Engineer: The target is a helix-turn-helix protein from Bacillota: MSYIALNTKRLIQSKGLKQKRVAEKAGYNPKKFSDMLNGRKLITADDVLPIAEALEVSANDLLKRPNDIVIKSED

The starting design is an 81-residue minibinder: SLAAREAARALKPMFALWQEVFSIVIAGKRVRARKYRRRLNAHIRAARISDPEKRAFFDAMVLQTRKNIDDNALPGSDPNQ

Predicted complex (target, then binder):
Amino acid sequence: MSYIALNTKRLIQSKGLKQKRVAEKAGYNPKKFSDMLNGRKLITADDVLPIAEALEVSANDLLKRPNDIVIKSED
Amino acid sequence: SLAAREAARALKPMFALWQEVFSIVIAGKRVRARKYRRRLNAHIRAARISDPEKRAFFDAMVLQTRKNIDDNALPGSDPNQ
Repeated sequence: MSYIALNTKRLIQSKGLKQKRVAEKAGYNPKKFSDMLNGRKLITADDVLPIAEALEVSANDLLKRPNDIVIKSED
Repeated sequence: SLAAREAARALKPMFALWQEVFSIVIAGKRVRARKYRRRLNAHIRAARISDPEKRAFFDAMVLQTRKNIDDNALPGSDPNQ
């Protein structure tokens, strides 16, 4: 699982967002977005800016090393 | 457009370099700093990005890659590996 997936999950939780709404705002099918966040699909360079914009953060915020790594699902 | 192609030519290999360095660090390994600094500097010199948002993304990858190299450098690393 990439830093980007972990940071995205953390930001969704900390900002009180709904994952499905973030997926739609970033232009993704919610299932594809869930697969990306859980490591079943790759996150590529082309994904970073749409995700950052949907979360209203900078690309740098998505690329930062997390303070704590959360391994378990957000279910 | 020409601007979009320029950005893609810079962003994709920089993202790959960021991931490569990150993968070394999360495996608990040290980074061969001379090798990776040279590659990083080459990407910086070659990049042509006029879109401010894509430039900021490129700069963020550079910043985080440099930090991961410097924080995890292998003292006396072999530049030929």

Where do they meet?

Analyst: The binder's helix 1 lays F15, W18 and F22 across a largely hydrophobic target surface that includes Y3, I4, A45, V48 and L63. Its helix 3 covers target residues around L49 and from A59 to K64. None of these binders has been made or assayed; structures and outcomes alike are computed.

Engineer: The start is our running best. Binder F15 rests against target I4, T44, A45 and V48. Give me a call on F15I: keep, cut, or indifferent?

Analyst: Cut; predicted binding is far worse, and the variant has no reliable placement on the target. Isoleucine is hydrophobic too, but its short, branched shape probably can't span the patch as the ring does.

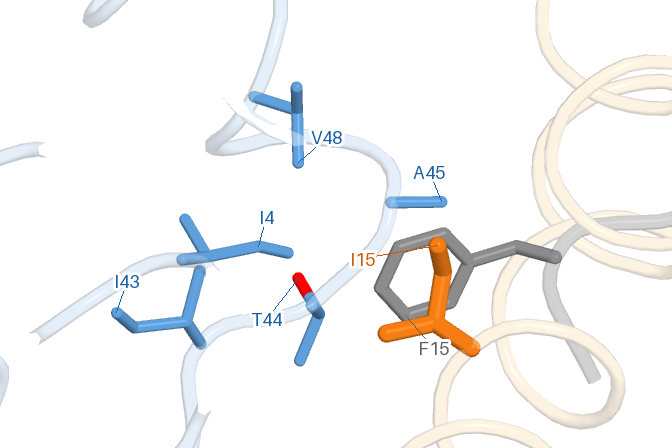
F15I beside target I4, T44, A45 and V48, with the old side chain gray, the new one orange and target residues blue. Dashes in these pictures mark polar contacts in a single prediction; the text goes by what most predictions agree on, which may be fewer bonds.

Engineer: Binder A60, on helix 3, touches target N60. Is binding lost with A60M?

Analyst: Yes, predicted binding declines steeply, and no convincing complex emerges. The helix may lie too close to the target here to admit a long side chain.

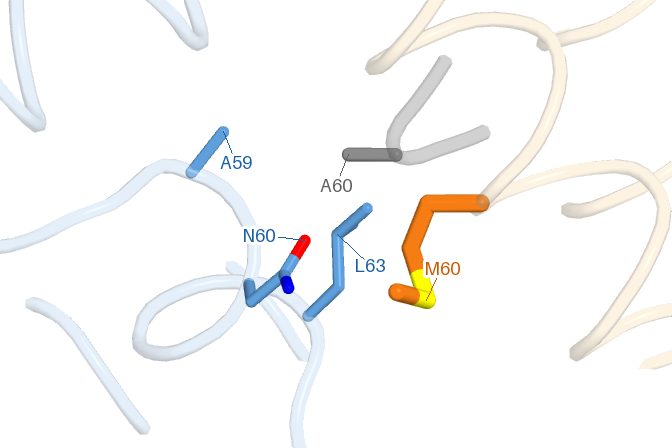
A60M beside target A59, N60 and L63.

Engineer: Binder W18 contacts target Y3, I4 and L63. Suppose W18Y were present. Would this be a poorer binder?

Analyst: No, a far better one in the predictions, and it becomes the running best. Tyrosine gives up Y3 and I4, but stays against L63 and hydrogen-bonds to its backbone. That well-placed polar bond seems to be worth more than tryptophan's broader surface.

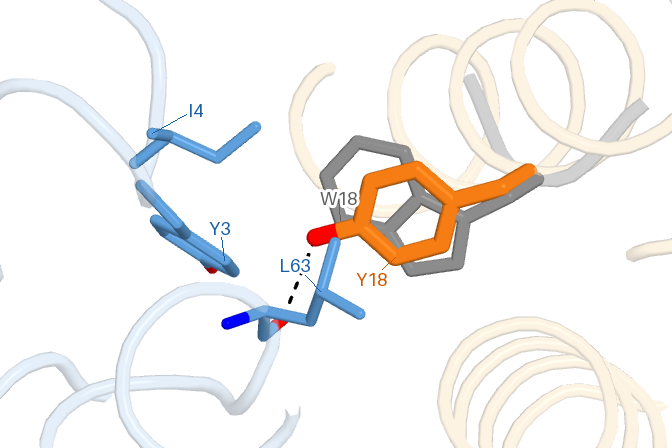
W18Y beside target Y3, I4 and L63.

Engineer: With Y18 carried forward, return to binder A60, against target N60. Does A60V improve binding?

Analyst: No, it's predicted to bind much worse. Valine touches target N60 and L63, while binder M61 loses L63. Since methionine also fails here, extra bulk probably disturbs the seating of helix 3.

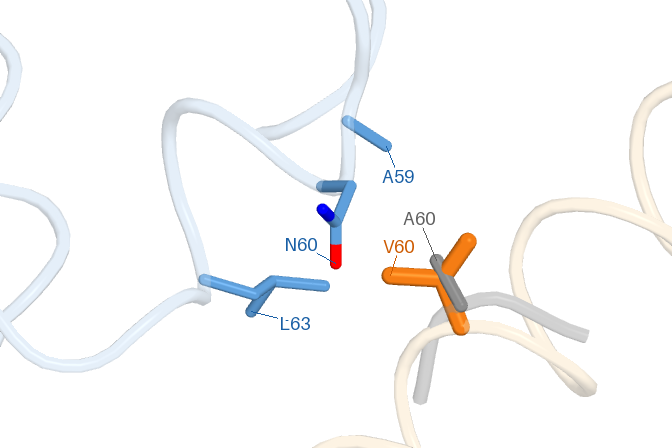
A60V beside target A59, N60 and L63.

Engineer: F15K puts lysine where the binder's ring meets target I4, T44, A45 and V48. Which binds more tightly, the variant or the running best?

Analyst: The running best, by a wide computed margin. The variant finds no dependable pose. Burying a charge in a mostly nonpolar patch is likely costly.

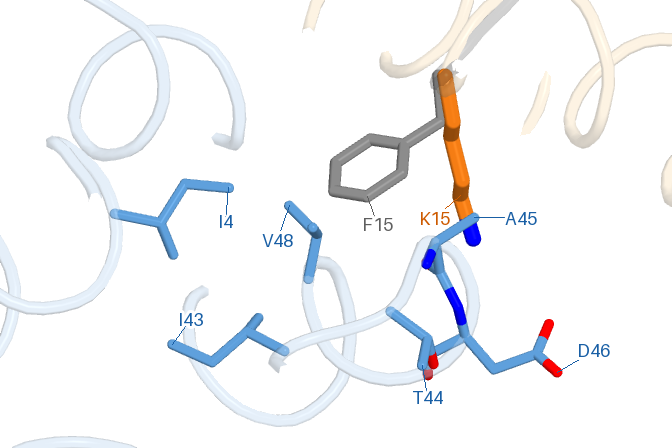
F15K laid onto the earlier design's pose, near target I4, T44, A45, D46 and V48.

Engineer: Binder K54, on helix 3, only grazes target L49. Your call on K54A?

Analyst: Cut; modelled binding worsens greatly. Alanine grazes L49 too, and binder K67 now sits near the similarly charged target R65. That repulsion may contribute, but the contacts at the edited position don't explain so large a loss.

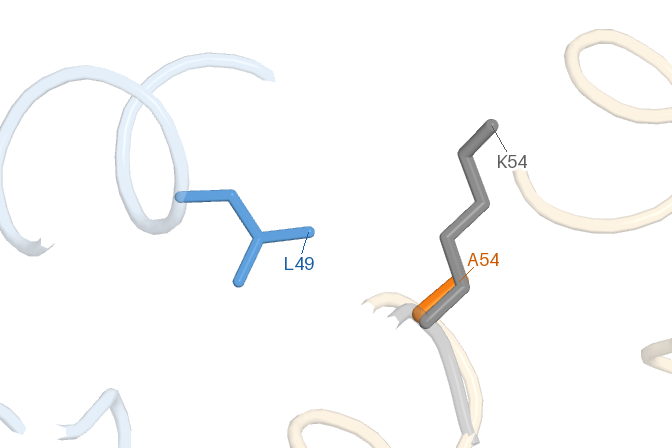
K54A beside target L49.

Engineer: Binder V25, on helix 1, just brushes target I71. Is binding lost with V25L?

Analyst: No, it's predicted to be preserved. The longer leucine settles against I71, while binder F15 picks up target I43 and binder F22 picks up target M1. These added contacts bring no clear benefit, so V25 stays.

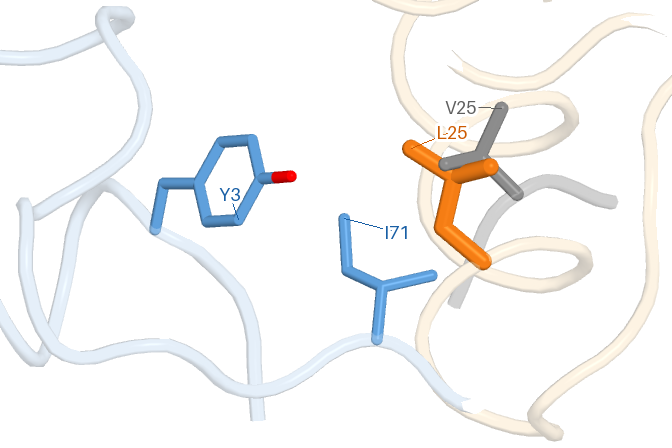
V25L beside target Y3 and I71.

Engineer: Binder Q64, on helix 3, hydrogen-bonds to target N60 and lies against target L63 and K64. Would Q64F make a poorer binder?

Analyst: Yes, a poorer one by prediction. Phenylalanine touches all three residues but can't form the hydrogen bond, which suggests that the glutamine's amide matters more than extra nonpolar surface.

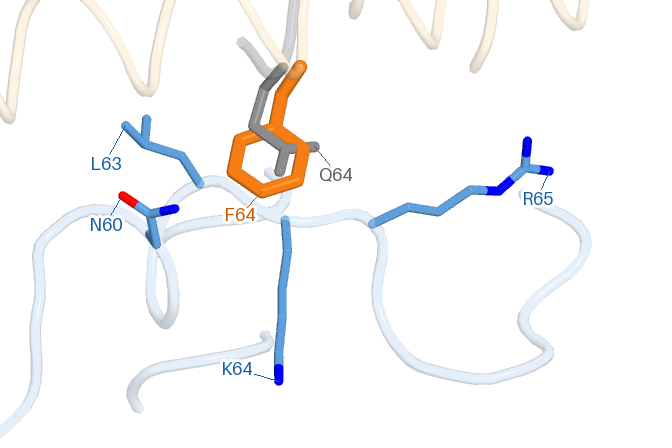
Q64F beside target N60, L63, K64 and R65.

Engineer: Binder F57 reaches from helix 3 to target V48, L49, A59 and L63. Does F57L bind better?

Analyst: No, computed binding is worse. Leucine holds V48 and L49 but loses A59 and L63. Binder K54 gains target L49 and binder M61 gains target A45, apparently too little to compensate in this design.

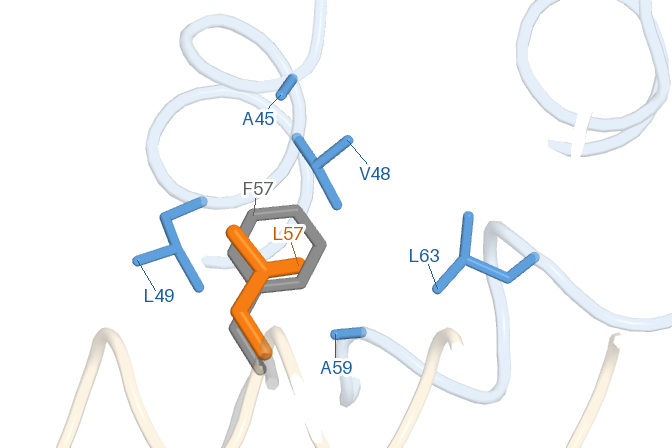
F57L beside target V48, L49, A59 and L63.

Engineer: The next step is F15L, replacing the binder's ring on target I4, T44, A45 and V48. Compare it with the running best: which binds more tightly?

Analyst: The running best is expected to, by a lot. Leucine keeps only T44 and A45. Losing I4 and V48 suggests it can't bridge the patch, even though binder F57 now also touches target A45.

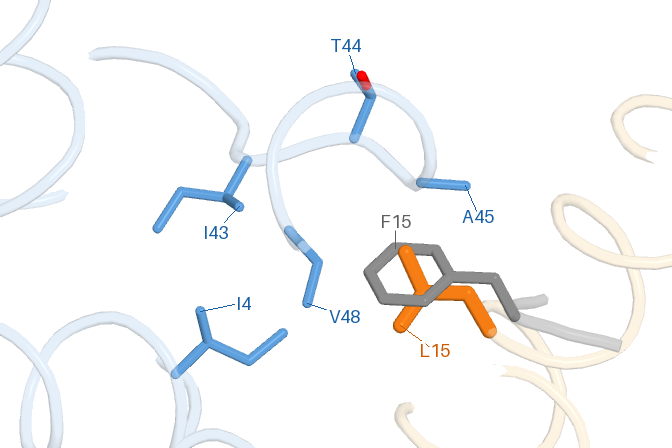
F15L beside target I4, T44, A45 and V48.

Engineer: Binder Y18 leans on target L63 and hydrogen-bonds to its backbone. Y18L: keep, cut, or indifferent?

Analyst: Cut; predicted binding falls sharply. Leucine still touches L63, but the hydrogen bond is gone. Tryptophan lacks that bond too, so tyrosine's advantage probably comes from a rigid ring delivering a hydroxyl to the backbone.

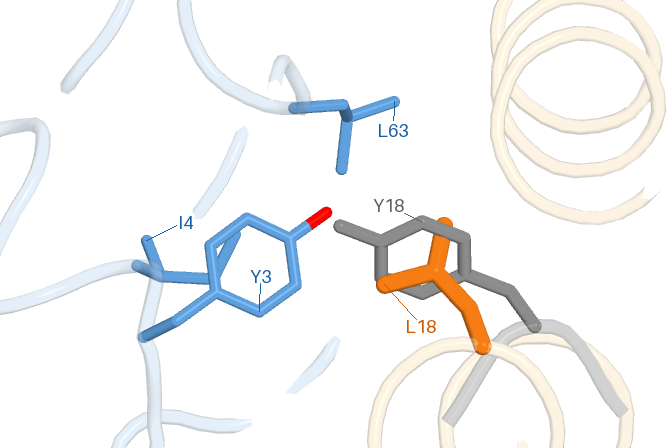
Y18L beside target Y3, I4 and L63.

Engineer: Binder E53, on helix 3, touches target L49 and sits near the target's own E53. Is binding lost with E53K?

Analyst: No, the prediction is a gain, and this becomes the running best. Lysine leaves L49 and forms a salt bridge with target E53. Turning repulsion into attraction is the likely reason.

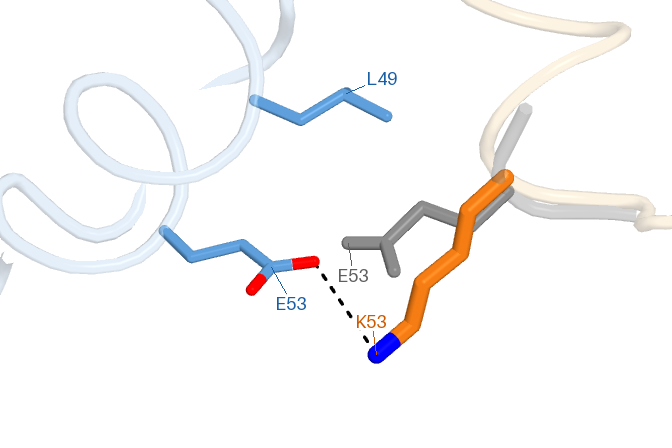
Binder E53K beside target L49 and E53.

Engineer: The binder now carries Y18 and K53, and its F57 contacts target A45, V48, L49, A59 and L63. Suppose F57L were present here. Would it be a poorer binder?

Analyst: No, about as good in the model, though F57 stays. Leucine again keeps just V48 and L49, with binder K54 and M61 gaining the same contacts as before. The salt bridge may steady helix 3 enough to tolerate the smaller residue. An edit's cost can depend on its background.

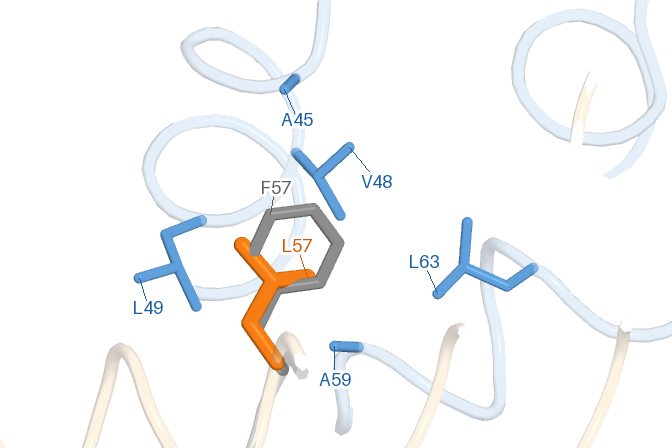
F57L beside target A45, V48, L49, A59 and L63.

Engineer: Binder K53 pairs with target E53. Does K53I improve binding?

Analyst: No, it's modelled to bind worse. Isoleucine recovers contact with target L49 but loses the salt bridge. Since it carries no repelling charge either, lysine's attraction appears to count in its own right.

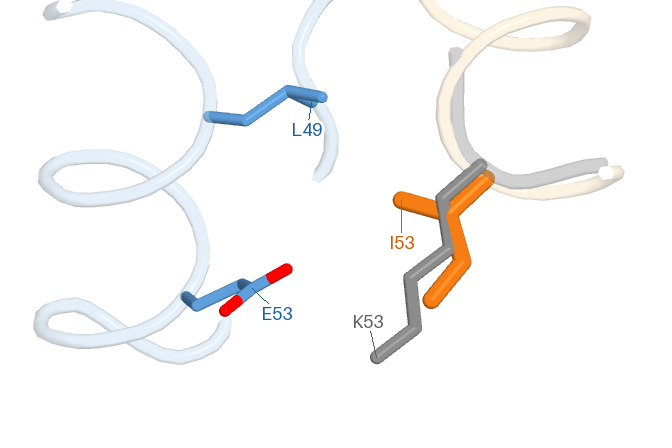
Binder K53I beside target L49 and E53.

Engineer: F57V shrinks the binder side chain that covers target A45, V48, L49, A59 and L63. Which binds more tightly, that variant or the running best?

Analyst: Neither; their predictions look equivalent, so F57 remains. Valine touches V48, L49 and A59, while binder K53 adds target L49 and binder M61 adds target A45. Neighbors may be covering for the missing ring.

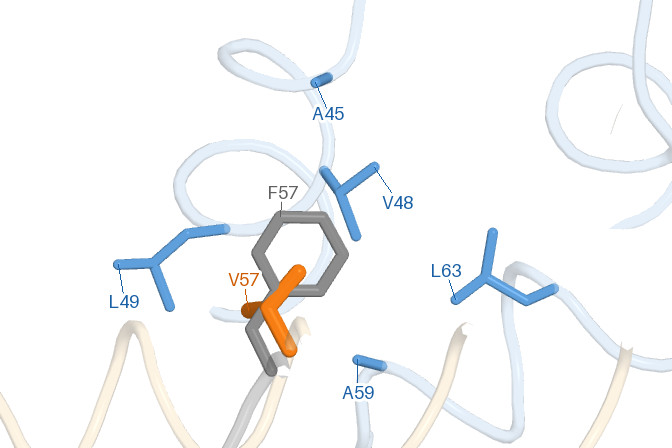
F57V beside target A45, V48, L49, A59 and L63.

Engineer: Give me a call on F15M, which offers target I4, T44, A45 and V48 a flexible chain in place of the binder's ring.

Analyst: Cut; predicted binding worsens. Methionine keeps T44, A45 and V48 but misses I4. Its reach may explain why the penalty is milder than leucine's, although the backgrounds differ.

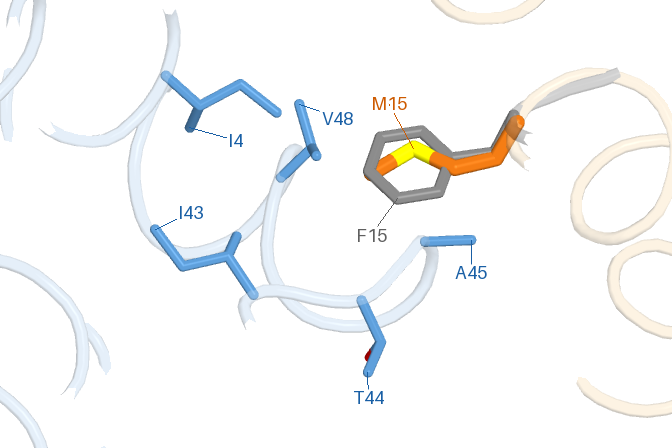
F15M beside target I4, T44, A45 and V48.

Engineer: Binder F15 still covers that same patch. Is binding lost with F15I now that Y18 and K53 are present?

Analyst: Yes, computed binding declines severely, again without a trustworthy pose. The gains elsewhere don't rescue it, which suggests a local need for the ring's shape.

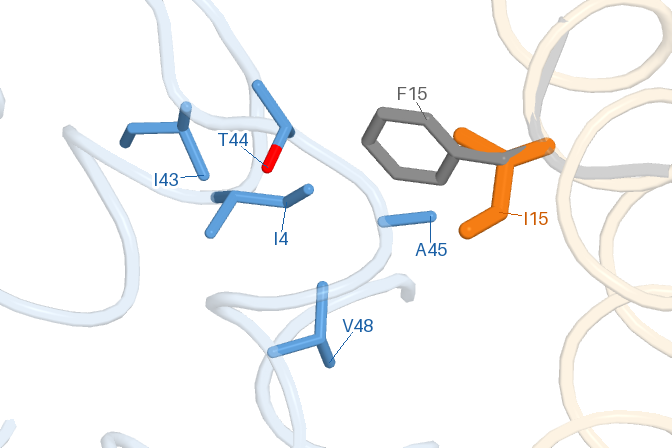
F15I laid onto the earlier design's pose, near target I4, T44, A45 and V48.

Engineer: Binder F22, on helix 1, lies against target S2 and Y3. Suppose F22E were present. Would the binder be poorer?

Analyst: No, it's predicted to be better, and it becomes the running best. Glutamate keeps both contacts and hydrogen-bonds to the backbone of Y3. Binder I26 also gains target Y3, and binder Q64 adds packing against target N60. Backbone NH groups near the start of a helix often lack partners, which may be why a carboxylate suits this spot.

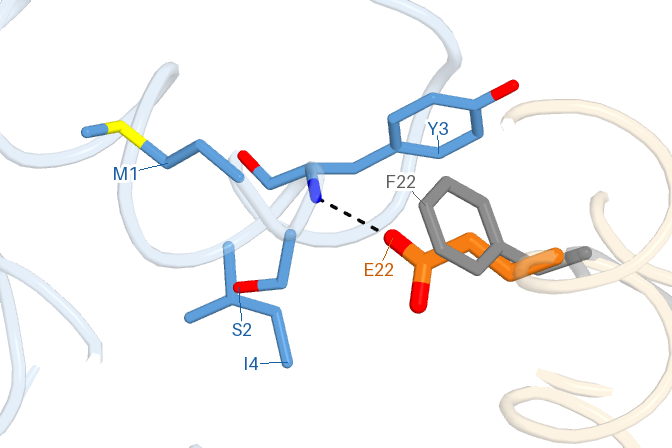
F22E beside target M1, S2, Y3 and I4.

Engineer: With E22 in place, binder I26 rests on target Y3, a turn further along helix 1. Does I26K bind better?

Analyst: No, predicted binding stays about the same, and I26 is retained. Lysine keeps Y3 and hydrogen-bonds to the backbone of target M1, while binder E22 loses target S2. A bond to a probably mobile chain end may be worth little.

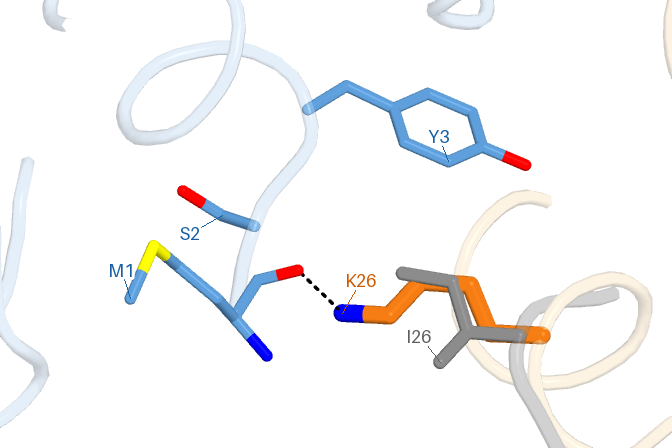
I26K beside target M1, S2 and Y3.

Engineer: Which design is best overall?

Analyst: The one carrying W18Y, E53K and F22E, predicted to bind far better than the start and with a confidently modelled interface: SLAAREAARALKPMFALYQEVESIVIAGKRVRARKYRRRLNAHIRAARISDPKKRAFFDAMVLQTRKNIDDNALPGSDPNQ

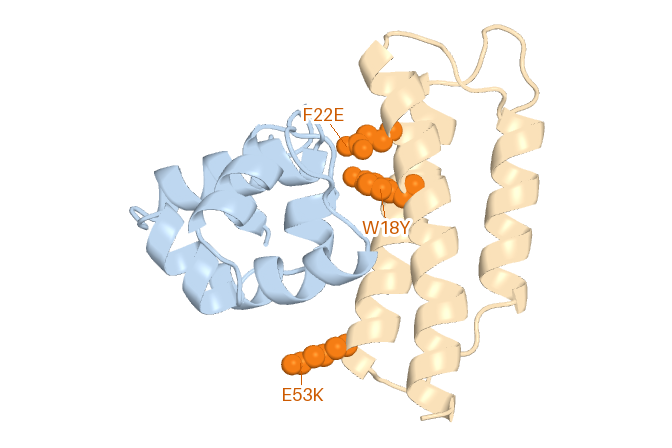
The final complex, with the target pale blue, the binder pale orange and the side chains changed by W18Y, F22E and E53K as orange spheres.

Engineer: So what does this target want from a binder?

Analyst: The predictions favor a hydrophobic center with precisely placed polar partners around it. On binder helix 1, that means phenylalanine at 15 to span target I4, T44, A45 and V48; isoleucine, leucine, methionine and lysine all fall short. It also means tyrosine at 18 to bond to the backbone of target L63, and glutamate at 22 to bond to the backbone of target Y3.

On binder helix 3, they favor lysine at 53 opposite target E53, a small alanine at 60, and glutamine at 64 to bond to target N60. Binder position 57 suits a hydrophobic residue. Phenylalanine is the safest, though leucine and valine do about as well once K53 is present.

They argue against bulk at binder position 60, a negative charge at 53, and trading the polar bonds at 18, 53 or 64 for nonpolar contact alone. They also favor keeping binder K54 over alanine, despite its slight contact with the target. The extra contacts from leucine at 25 or lysine at 26 bring no clear predicted gain.